# Side-chain swaps in a minibinder against UPF0246 protein Fluta_4028

The target is UPF0246 protein Fluta_4028 from Crocinitomicaceae.

Target sequence: MKVLISPAKSINENCQISSFNYTQPIFSKEAKTLVGKLKKMKVKDIMELMHVSKDIAELNVNRNKAWHLSETPTEDVKPAAFLFTGEVYKALNAETLSEKELENAQQNLRILSGMYGLLKPMDLIHPYRLEMGTRLEIKEGVTGLYQFWGDKLTKSLLKETEKGEAIINLASAEYNKAILWKKVKNPVVTPVFKEFKNGEYKMIMIFAKHARGAMARYIIQNDLKHSEDLKAYNVDGYTYDEKQSSPTEWVFVR

Starting binder: QKKPWGQRSPSYKRKYVLMKLRMYKKHSEAFESFGEDDDDKIVALGDAQEDELDKELGDSDDDD

Here is the predicted structure of the unmutated complex.
């Protein structure tokens, strides 16, 4: 099955890496185009574009100036799943996956990205900040990343996805909007995670983000082939709730 | 600064999950107020939970 997750705004440049047959972003030409636009921007331009503080803008001006790709790890260029942080990536916990589990992740896990489009977890990337919803004029008539990426991410995903293979959507709305779902004929499952408290079920976003990463890890570690196997998911006390679920939205509760 | 997550022990990571559940029981309104668009606040909440866990465990909790 294929599993989609979001990137993170936070990046750990000091992550420890393991030996692996790393890969490169397949949309490196597109990434060079995007960083080329960002390189022309000063601190104030980045602050306005990305709605960030001066300190974050200065960090990213320097990142953009130093931006490069490499076929091997460098001081800055490291595997995507090790660079991203935040609740999803804490739960994914990629640094503790075995070599075999990382090979499974390379086949099953895809990370959506504003800069790189669609990443494998062990693709070597440079640190960046560019959210998919950012309105950036890339060229005449192309004023945002959804327009820039067009159908490229959808075509790439489907090229790697077998007929009848399920797609597990664990990405946020901002990122999964980059996929043209009307063109996807494969089964699609969207897991939803809720907390039971005071007689009702609520989605608590910090727990939901962590659970998305934990489910991605569960799929990788168990090498799951069929979406129905997700109904046995029980990490952190979650259980599948058939009554709240639909054919495409699978609700897990604790 | 905080120790990188990848350098945290498995025991620490389990305690982090339990800390989140405990903090939700104490501060449910704050946790319930955040939506998908509150990414920065969610990151800050996770950071505060690591800070609280570090205070509870002291210097030697993540050592061998």
């Amino acid at each position: 099955m294929k599993v989609l997750i979001s990137p993170a705004k936070s990046i750990n440049e000091n992550c420890q890496i393991s030996s692996f047959n790393y890969t490169q972003p397949i949309f490196s030409k597109e990434a060079k185009t995007l960083v080329g636009k960002l390189k022309k921007m000063k601190v104030k331009d980045i602050m306005e574009l990305m709605h960030v503080s001066k300190d974050i803008a200065e960090l990213n001006v320097n990142r953009n100036k130093a931006w490069h790709l490499s076929e091997t790890p460098t001081e800055d260029v490291k595997p995507a799943a090790f660079l991203f942080t935040g609740e999803v990536y804490k739960a994914l916990n990629a640094e503790t996956l075995s070599e075999k589990e990382l090979e499974n992740a390379q086949q099953n896990l895809r990370i959506l990205s504003g800069m790189y489009g669609l990443l494998k977890p062990m693709d070597l990337i440079h640190p960046y900040r560019l959210e998919m919803g950012t309105r950036l004029e890339i060229k005449e008539g192309v004023t945002g990343l959804y327009q820039f990426w067009g159908d490229k991410l959808t075509k790439s995903l489907l090229k790697e996805t077998e007929k009848g293979e399920a797609i597990i959507n664990l990405a946020s709305a901002e990122y999964n909007k980059a996929i043209l779902w009307k063109k996807v004929k494969n089964p699609v499952v969207t897991p939803v995670f809720k907390e039971f408290k005071n007689g009702e079920y609520k989605m608590i976003m910090i727990f939901a983000k962590h659970a998305r990463g934990a489910m991605a890890r569960y799929i990788i570690q168990n090498d799951l082939k069929h979406s129905e196997d997700l109904k046995a998911y029980n990490v952190d006390g979650y259980t599948y709730d058939e009554k709240q679920s639909s054919p495409t939205e699978w609700v897990f509760v604790r | 600064q905080k120790k990188p997550w990848g350098q945290r022990s498995p025991s620490y990571k389990r305690k982090y999950v339990l800390m989140k559940l405990r903090m939700y029981k104490k501060h449910s309104e704050a946790f319930e107020s955040f939506g998908e668009d509150d990414d920065d606040k969610i990151v800050a909440l996770g950071d505060a939970q690591e800070d609280e866990l570090d205070k509870e465990l002291g210097d030697s909790d993540d050592d061998d």

All structures and outcomes here are computed predictions, and experiments might show something different.

## Gln49Ile

The starting binder is the first reference. Its Gln49, in helix 3, only grazes target Ile206. Is predicted binding increased, decreased or unchanged by Gln49Ile?

Prediction: Decreased. The mutant cannot be placed reliably on the target, and the swap is dropped. So faint an original contact does not explain the loss.

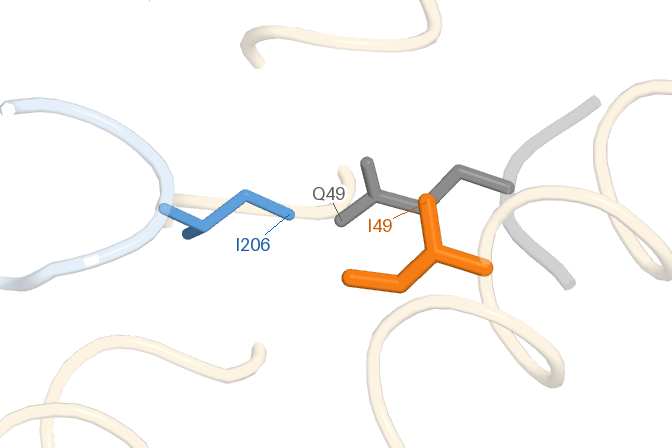
Gln49Ile overlaid on the reference pose near target Ile206, with the old side chain gray, the new one orange and target residues blue. Each close-up shows one of several predicted models, with close polar atoms joined by dashes; a bond that most other predictions lack is treated as absent in the text.

## Tyr16Ala + Tyr24Ile + Phe31Ala + Glu36Phe

Binder Tyr16 hydrogen-bonds to target Glu87 and Lys90. Binder Tyr24 and Phe31 both lie against target Ile204 and Phe207, while binder Glu36 forms salt bridges with target Lys209 and Arg212. Do these swaps improve predicted recognition of the target?

Prediction: No, recognition worsens, and the reference stays. No dependable complex emerges. Removing three aromatic rings and an acid probably costs both surface fit and charge pairing, though no single swap can be blamed.

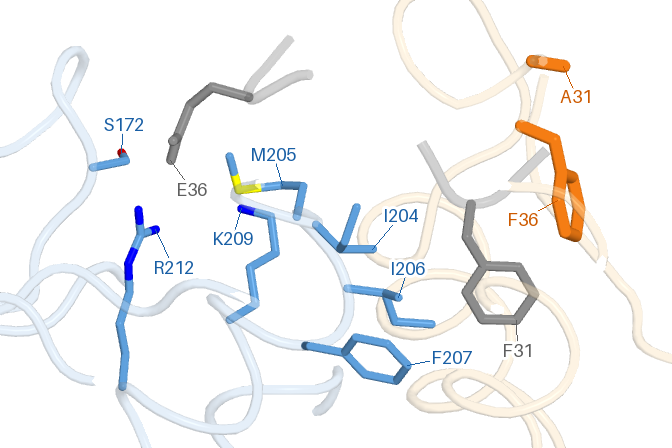
Glu36Phe and Phe31Ala overlaid on the reference pose, with target Ile204, Phe207, Lys209 and Arg212.

## Lys20Tyr

Lys20, in binder helix 1, forms a salt bridge with target Glu87, hydrogen-bonds to His210 and rests on Ile206 and Phe207. Would Lys20Tyr help or hurt the modelled interaction?

Prediction: Neither, really, so the reference keeps lysine. Tyrosine retains the contacts with target Ile206 and Phe207 but loses both polar links. Elsewhere, binder Phe34 gains contact with target Ile206 as binder Leu45 loses it, and binder Ile42 leaves target Met205. The gains and losses may roughly cancel.

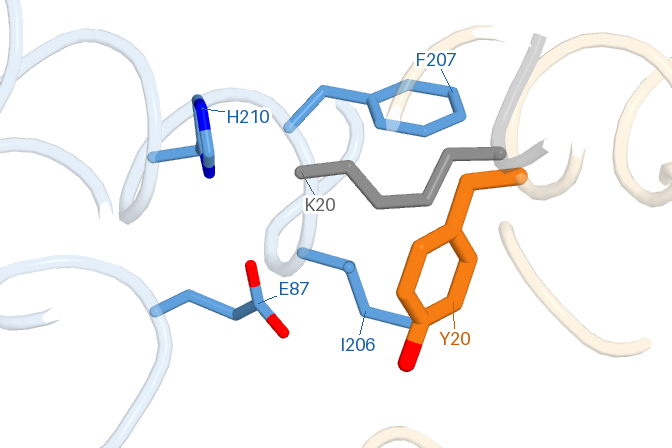
Lys20Tyr with target Glu87, Ile206, Phe207 and His210.

## Trp5Tyr + Lys20Asn + Tyr24His + Gly46Ala

Binder Trp5 hydrogen-bonds to the backbone of target Lys90, a residue that binder Gly46 skims. Binder Lys20 pairs with target Glu87, and binder Tyr24 covers target Lys197, Ile204 and Phe207. If these swaps were made, would predicted binding suffer?

Prediction: Yes, binding would suffer, and none is kept. The mutant's placement is uncertain. Shorter, polar side chains at positions 20 and 24 may cover the target's hydrophobic patch poorly, but their effects cannot be separated from the rest.

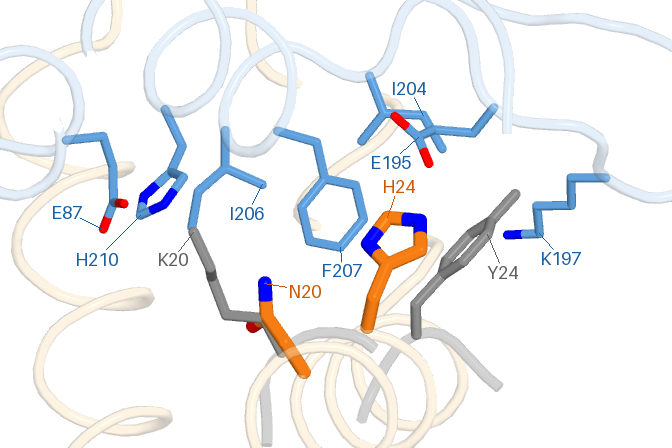
Tyr24His and Lys20Asn with target Glu87, Lys197, Ile204, Ile206 and Phe207.

## Lys25Arg

Lys25, in binder helix 1, has only a glancing contact with target Lys197. After Lys25Arg, is the binder expected to bind more or less avidly?

Prediction: Apparently neither; binding looks unchanged, and the reference stands. Arginine meets target Lys197 just as lightly. Keeping the same charge at the edge of the interface probably alters little.

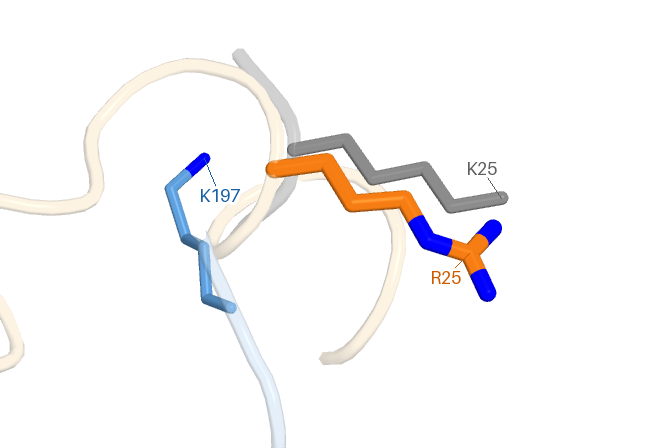
Lys25Arg with target Lys197.

## Gly6Tyr + Tyr16Asn

The backbone of binder loop residue Gly6 hydrogen-bonds to target Glu95. Tyr16, in binder helix 1, both leans on and hydrogen-bonds to target Glu87 and Lys90. Is predicted binding increased, decreased or unchanged by this pair?

Prediction: Decreased, so the pair is set aside. No clear bound arrangement is found. Asparagine may be too short to replace the tyrosine, or the loop may need glycine's flexibility.

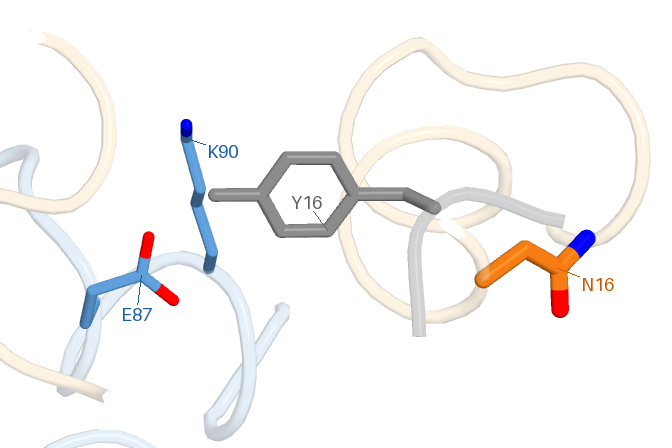
Tyr16Asn overlaid on the reference pose, with target Glu87 and Lys90.

## Tyr24Val + Lys25Tyr

In binder helix 1, Tyr24 spans target Lys197, Ile204 and Phe207, while its neighbour Lys25 hardly reaches the target. Does Tyr24Val + Lys25Tyr confer better predicted recognition?

Prediction: No, recognition worsens, and the reference is retained. The new contacts are uncertain. Valine probably cannot fill the ring's space, and a tyrosine one position along would point in a different direction, although neither swap is tested alone.

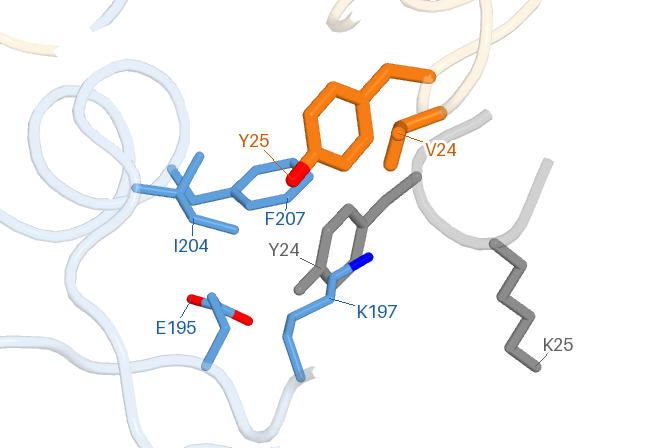
Tyr24Val and Lys25Tyr with target Glu195, Lys197, Ile204 and Phe207.

## Lys20Met

Binder Lys20 makes polar links to target Glu87 and His210 while lying across target Ile206 and Phe207. Would Lys20Met help or hurt the modelled interaction?

Prediction: Help, by a large margin, and this mutant becomes the reference. Methionine keeps the contacts with target Ile206 and Phe207 and gives up the polar links. A flexible, uncharged chain probably covers this patch without the cost of stripping water from a charge. Tyrosine touches the same residues with no predicted gain, so shape seems to matter too.

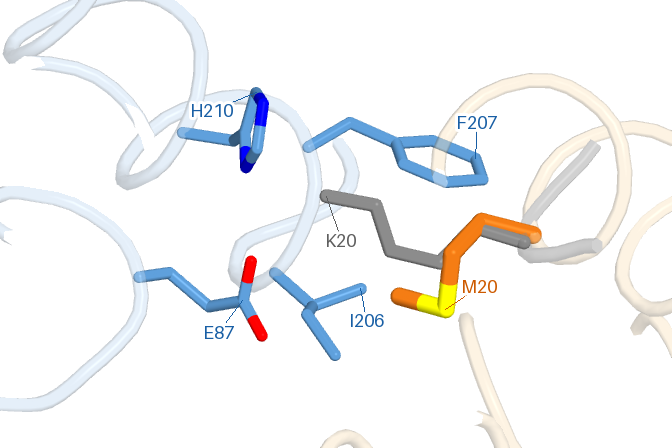
Lys20Met with target Glu87, Ile206, Phe207 and His210.

## Trp5Tyr + Gly6His + Asp39Tyr + Leu45His

Binder Trp5 sits against target Lys90, and binder Gly6 now only brushes target Glu95. In binder helix 3, Asp39 pairs with target Lys209 and Leu45 meets target Ile206. If all four were swapped, would predicted binding suffer?

Prediction: Yes, severely, so the Lys20Met design remains the reference. The mutant has no trustworthy docked position. Losing a salt bridge and putting a polar ring beside a hydrophobic residue are plausible causes, though the loop swaps may contribute.

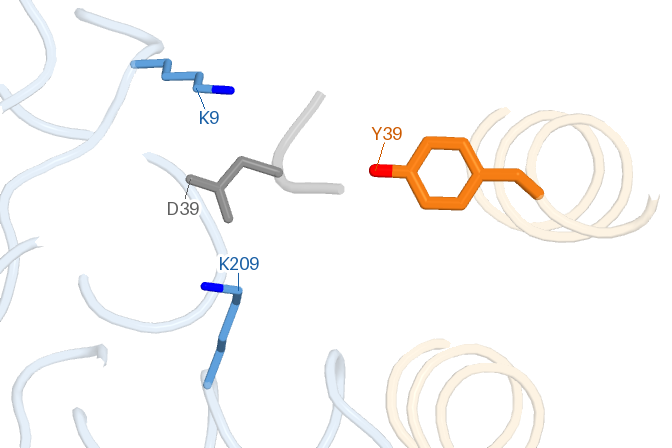
Asp39Tyr overlaid on the reference pose, with target Lys9 and Lys209.

## Leu21Gln + Phe34Leu

Leu21, in binder helix 1, contacts target Phe207 and Arg254. Phe34, in a binder loop, just reaches target Met205. After both swaps, is the binder expected to bind more or less avidly?

Prediction: More avidly, it seems, and both enter the reference. Binder Gln21 keeps only the contact with target Arg254, binder Leu34 remains marginal, and binder Glu36 loses its salt bridge to target Lys209. These contacts do not account for the gain.

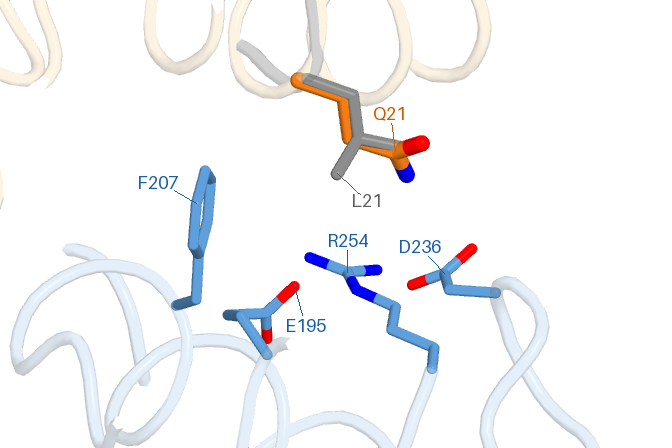
Leu21Gln with target Glu195, Phe207, Asp236 and Arg254.

## Met20Ile + Lys25Asp + Gly35Met + Glu36Met

Binder Met20 covers target Ile206 and Phe207, whereas binder Lys25 and Gly35 make only slight contacts. Binder Glu36 pairs with target Arg212 and hydrogen-bonds to the backbone of target Ala173. Is predicted binding increased, decreased or unchanged by this set?

Prediction: Greatly decreased, and the set is discarded. The complex cannot be modelled with confidence. Methionine cannot replace the acid's salt bridge, and branched isoleucine may fit position 20 poorly, but each swap's share is unknown.

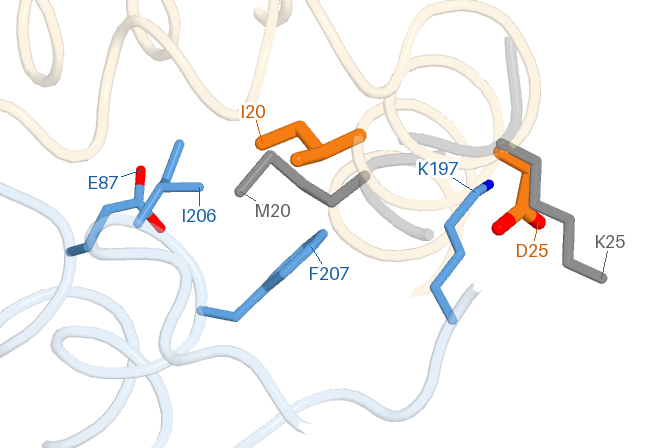
Met20Ile and Lys25Asp with target Glu87, Lys197, Ile206 and Phe207.

## Glu36Arg

Besides its links to target Arg212 and Ala173, binder loop residue Glu36 nestles against target Ser172 and Met205. Does Glu36Arg improve predicted recognition?

Prediction: No, recognition worsens, and glutamate stays. Arginine merely skims target Ala173 and Met205, with the salt bridge and hydrogen bond gone. This single swap suggests that the site beside target Arg212 prefers a negative charge.

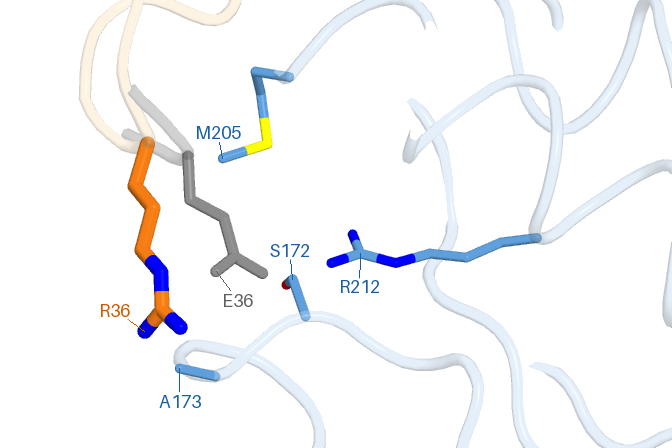
Glu36Arg with target Ser172, Ala173, Met205 and Arg212.

## Ser28Thr + Leu34Phe

Ser28, in binder helix 2, rests against target Lys197, and binder Leu34 lightly touches target Met205. Would threonine at 28, with a return to phenylalanine at 34, help or hurt the modelled interaction?

Prediction: Hurt, so neither is adopted. Both positions keep the same contacts, leaving the loss unexplained. Together with Leu21Gln + Phe34Leu, this hints that position 34 prefers leucine, though neither mutant isolates it.

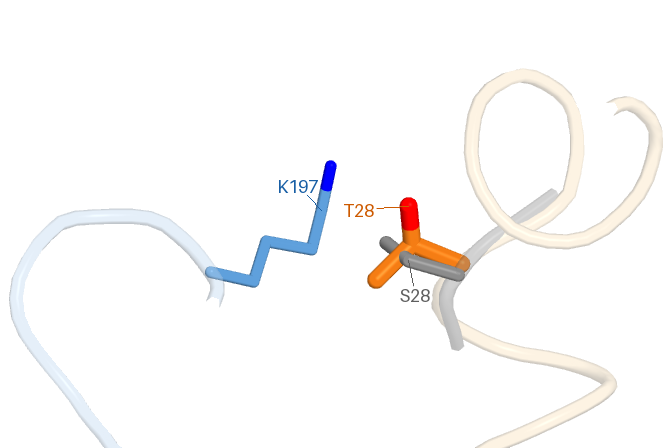
Ser28Thr with target Lys197.

## Asp39Gln

Asp39, in binder helix 3, now forms salt bridges with target Lys9 and Lys209, although it also lies near the target's acidic Glu131 and Glu174. If Asp39Gln were made, would predicted binding suffer?

Prediction: Yes, binding would suffer badly, and aspartate is kept. No convincing bound structure results. Neutral glutamine cannot form salt bridges, and attraction to the lysines apparently outweighs any repulsion from the nearby acids.

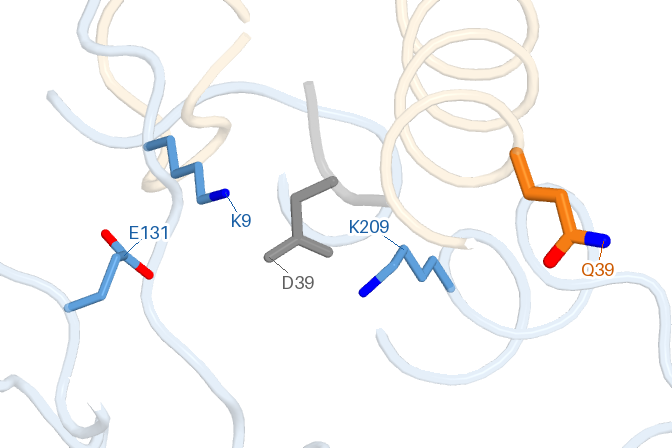
Asp39Gln overlaid on the reference pose, with target Lys9, Glu131 and Lys209.

## Glu32Leu + Asp40Tyr

Glu32, in binder helix 2, pairs with target Lys202 and touches target Ile204. Asp40, in binder helix 3, pairs with target Arg129. After these swaps, is the binder expected to bind more or less avidly?

Prediction: Far less avidly, it seems, and the reference holds. Where the mutant would sit is unclear. Each swap removes an acid facing a basic target residue, which probably explains the drop, though either could dominate.

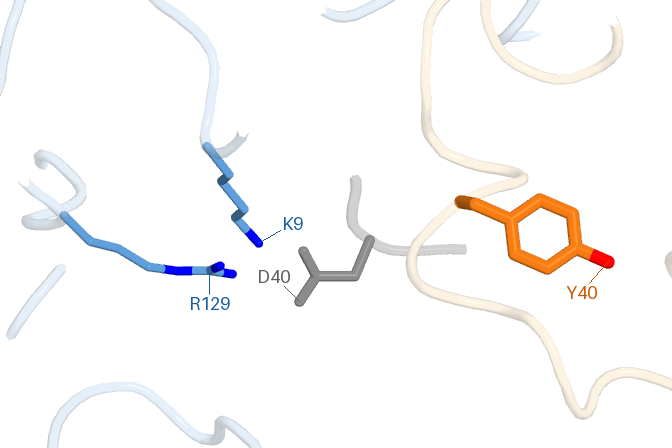
Asp40Tyr overlaid on the reference pose, with target Lys9 and Arg129.

## Gln21Leu + Ser28Pro + Val43Asp + Glu50Met

Binder Gln21 contacts target Arg254, and binder Ser28 contacts target Lys197. In binder helix 3, Val43 grazes target Ser10 and Glu50 forms a salt bridge with target Lys90. Is predicted binding increased, decreased or unchanged by this combination?

Prediction: Increased, making this the reference. On the binder, Leu21 regains target Phe207, Pro28 stays against target Lys197, and Asp43 hydrogen-bonds to target Ser10. Binder Met50 loses the salt bridge and scarcely meets target Lys90. The added contacts may outweigh that loss, but no one swap can take the credit.

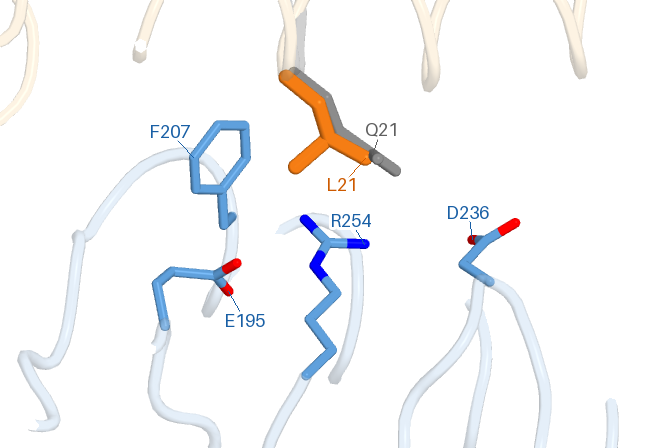
Gln21Leu with target Glu195, Phe207, Asp236 and Arg254.

## Phe31Leu

Phe31, in binder helix 2, presses against target Ile204, Ile206 and Phe207. Does Phe31Leu confer improved predicted recognition?

Prediction: No, recognition worsens, and phenylalanine remains. Leucine reaches the same target residues, so no lost partner explains the result. The larger, flat ring probably fills this hydrophobic surface more completely.

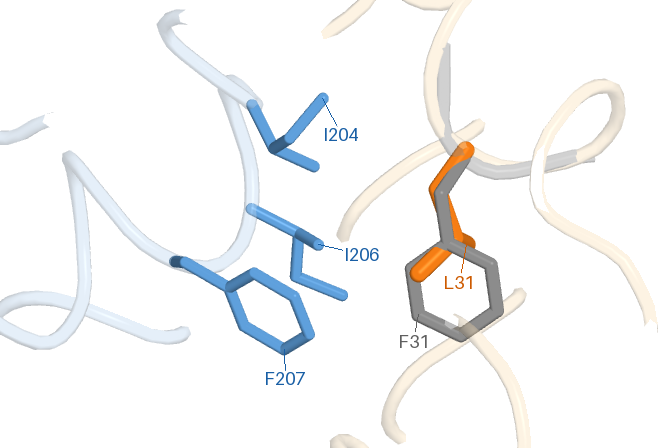
Phe31Leu with target Ile204, Ile206 and Phe207.

## What this target wants from a binder

The best design comes from the Gln21Leu + Ser28Pro + Val43Asp + Glu50Met mutant. It has a confidently modelled interface and is predicted to bind far better than the start, from which it differs by Lys20Met + Ser28Pro + Phe34Leu + Val43Asp + Glu50Met.

Final binder: QKKPWGQRSPSYKRKYVLMMLRMYKKHPEAFESLGEDDDDKIDALGDAQMDELDKELGDSDDDD

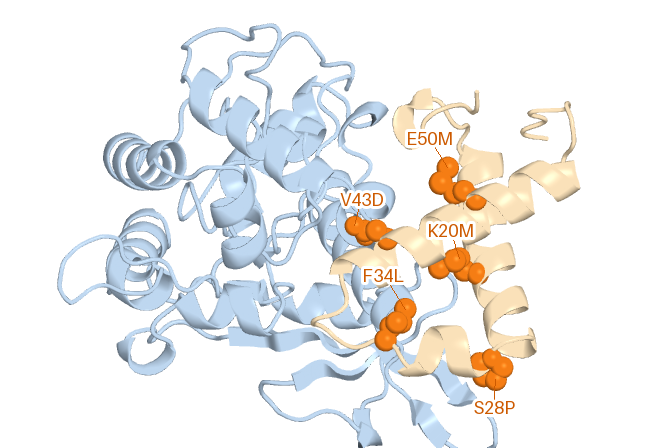
The whole final complex, with the target pale blue, the binder pale orange and side chains that differ from the start as orange spheres.

The predictions favor hydrophobic cover over target Ile204, Met205, Ile206 and Phe207, supplied by binder Met20, Leu21, Tyr24, Phe31, Ile42 and Leu45. The clearest preferences are flexible, nonpolar methionine at 20 and an aromatic ring at 31.

Around that patch, they favor acids facing the target's basic residues. Single swaps support binder Glu36 beside target Arg212 and binder Asp39 between target Lys9 and Lys209. Support for binder Glu32 and Asp40, which face target Lys202 and Arg129, comes only from combined swaps. The same caution applies to binder Tyr24, and to binder Trp5 and Tyr16 beside target Lys90.

The predictions argue against neutralizing or reversing those acids, shrinking the interface aromatics, or placing lysine on the hydrophobic patch at position 20, even though it can form a salt bridge there.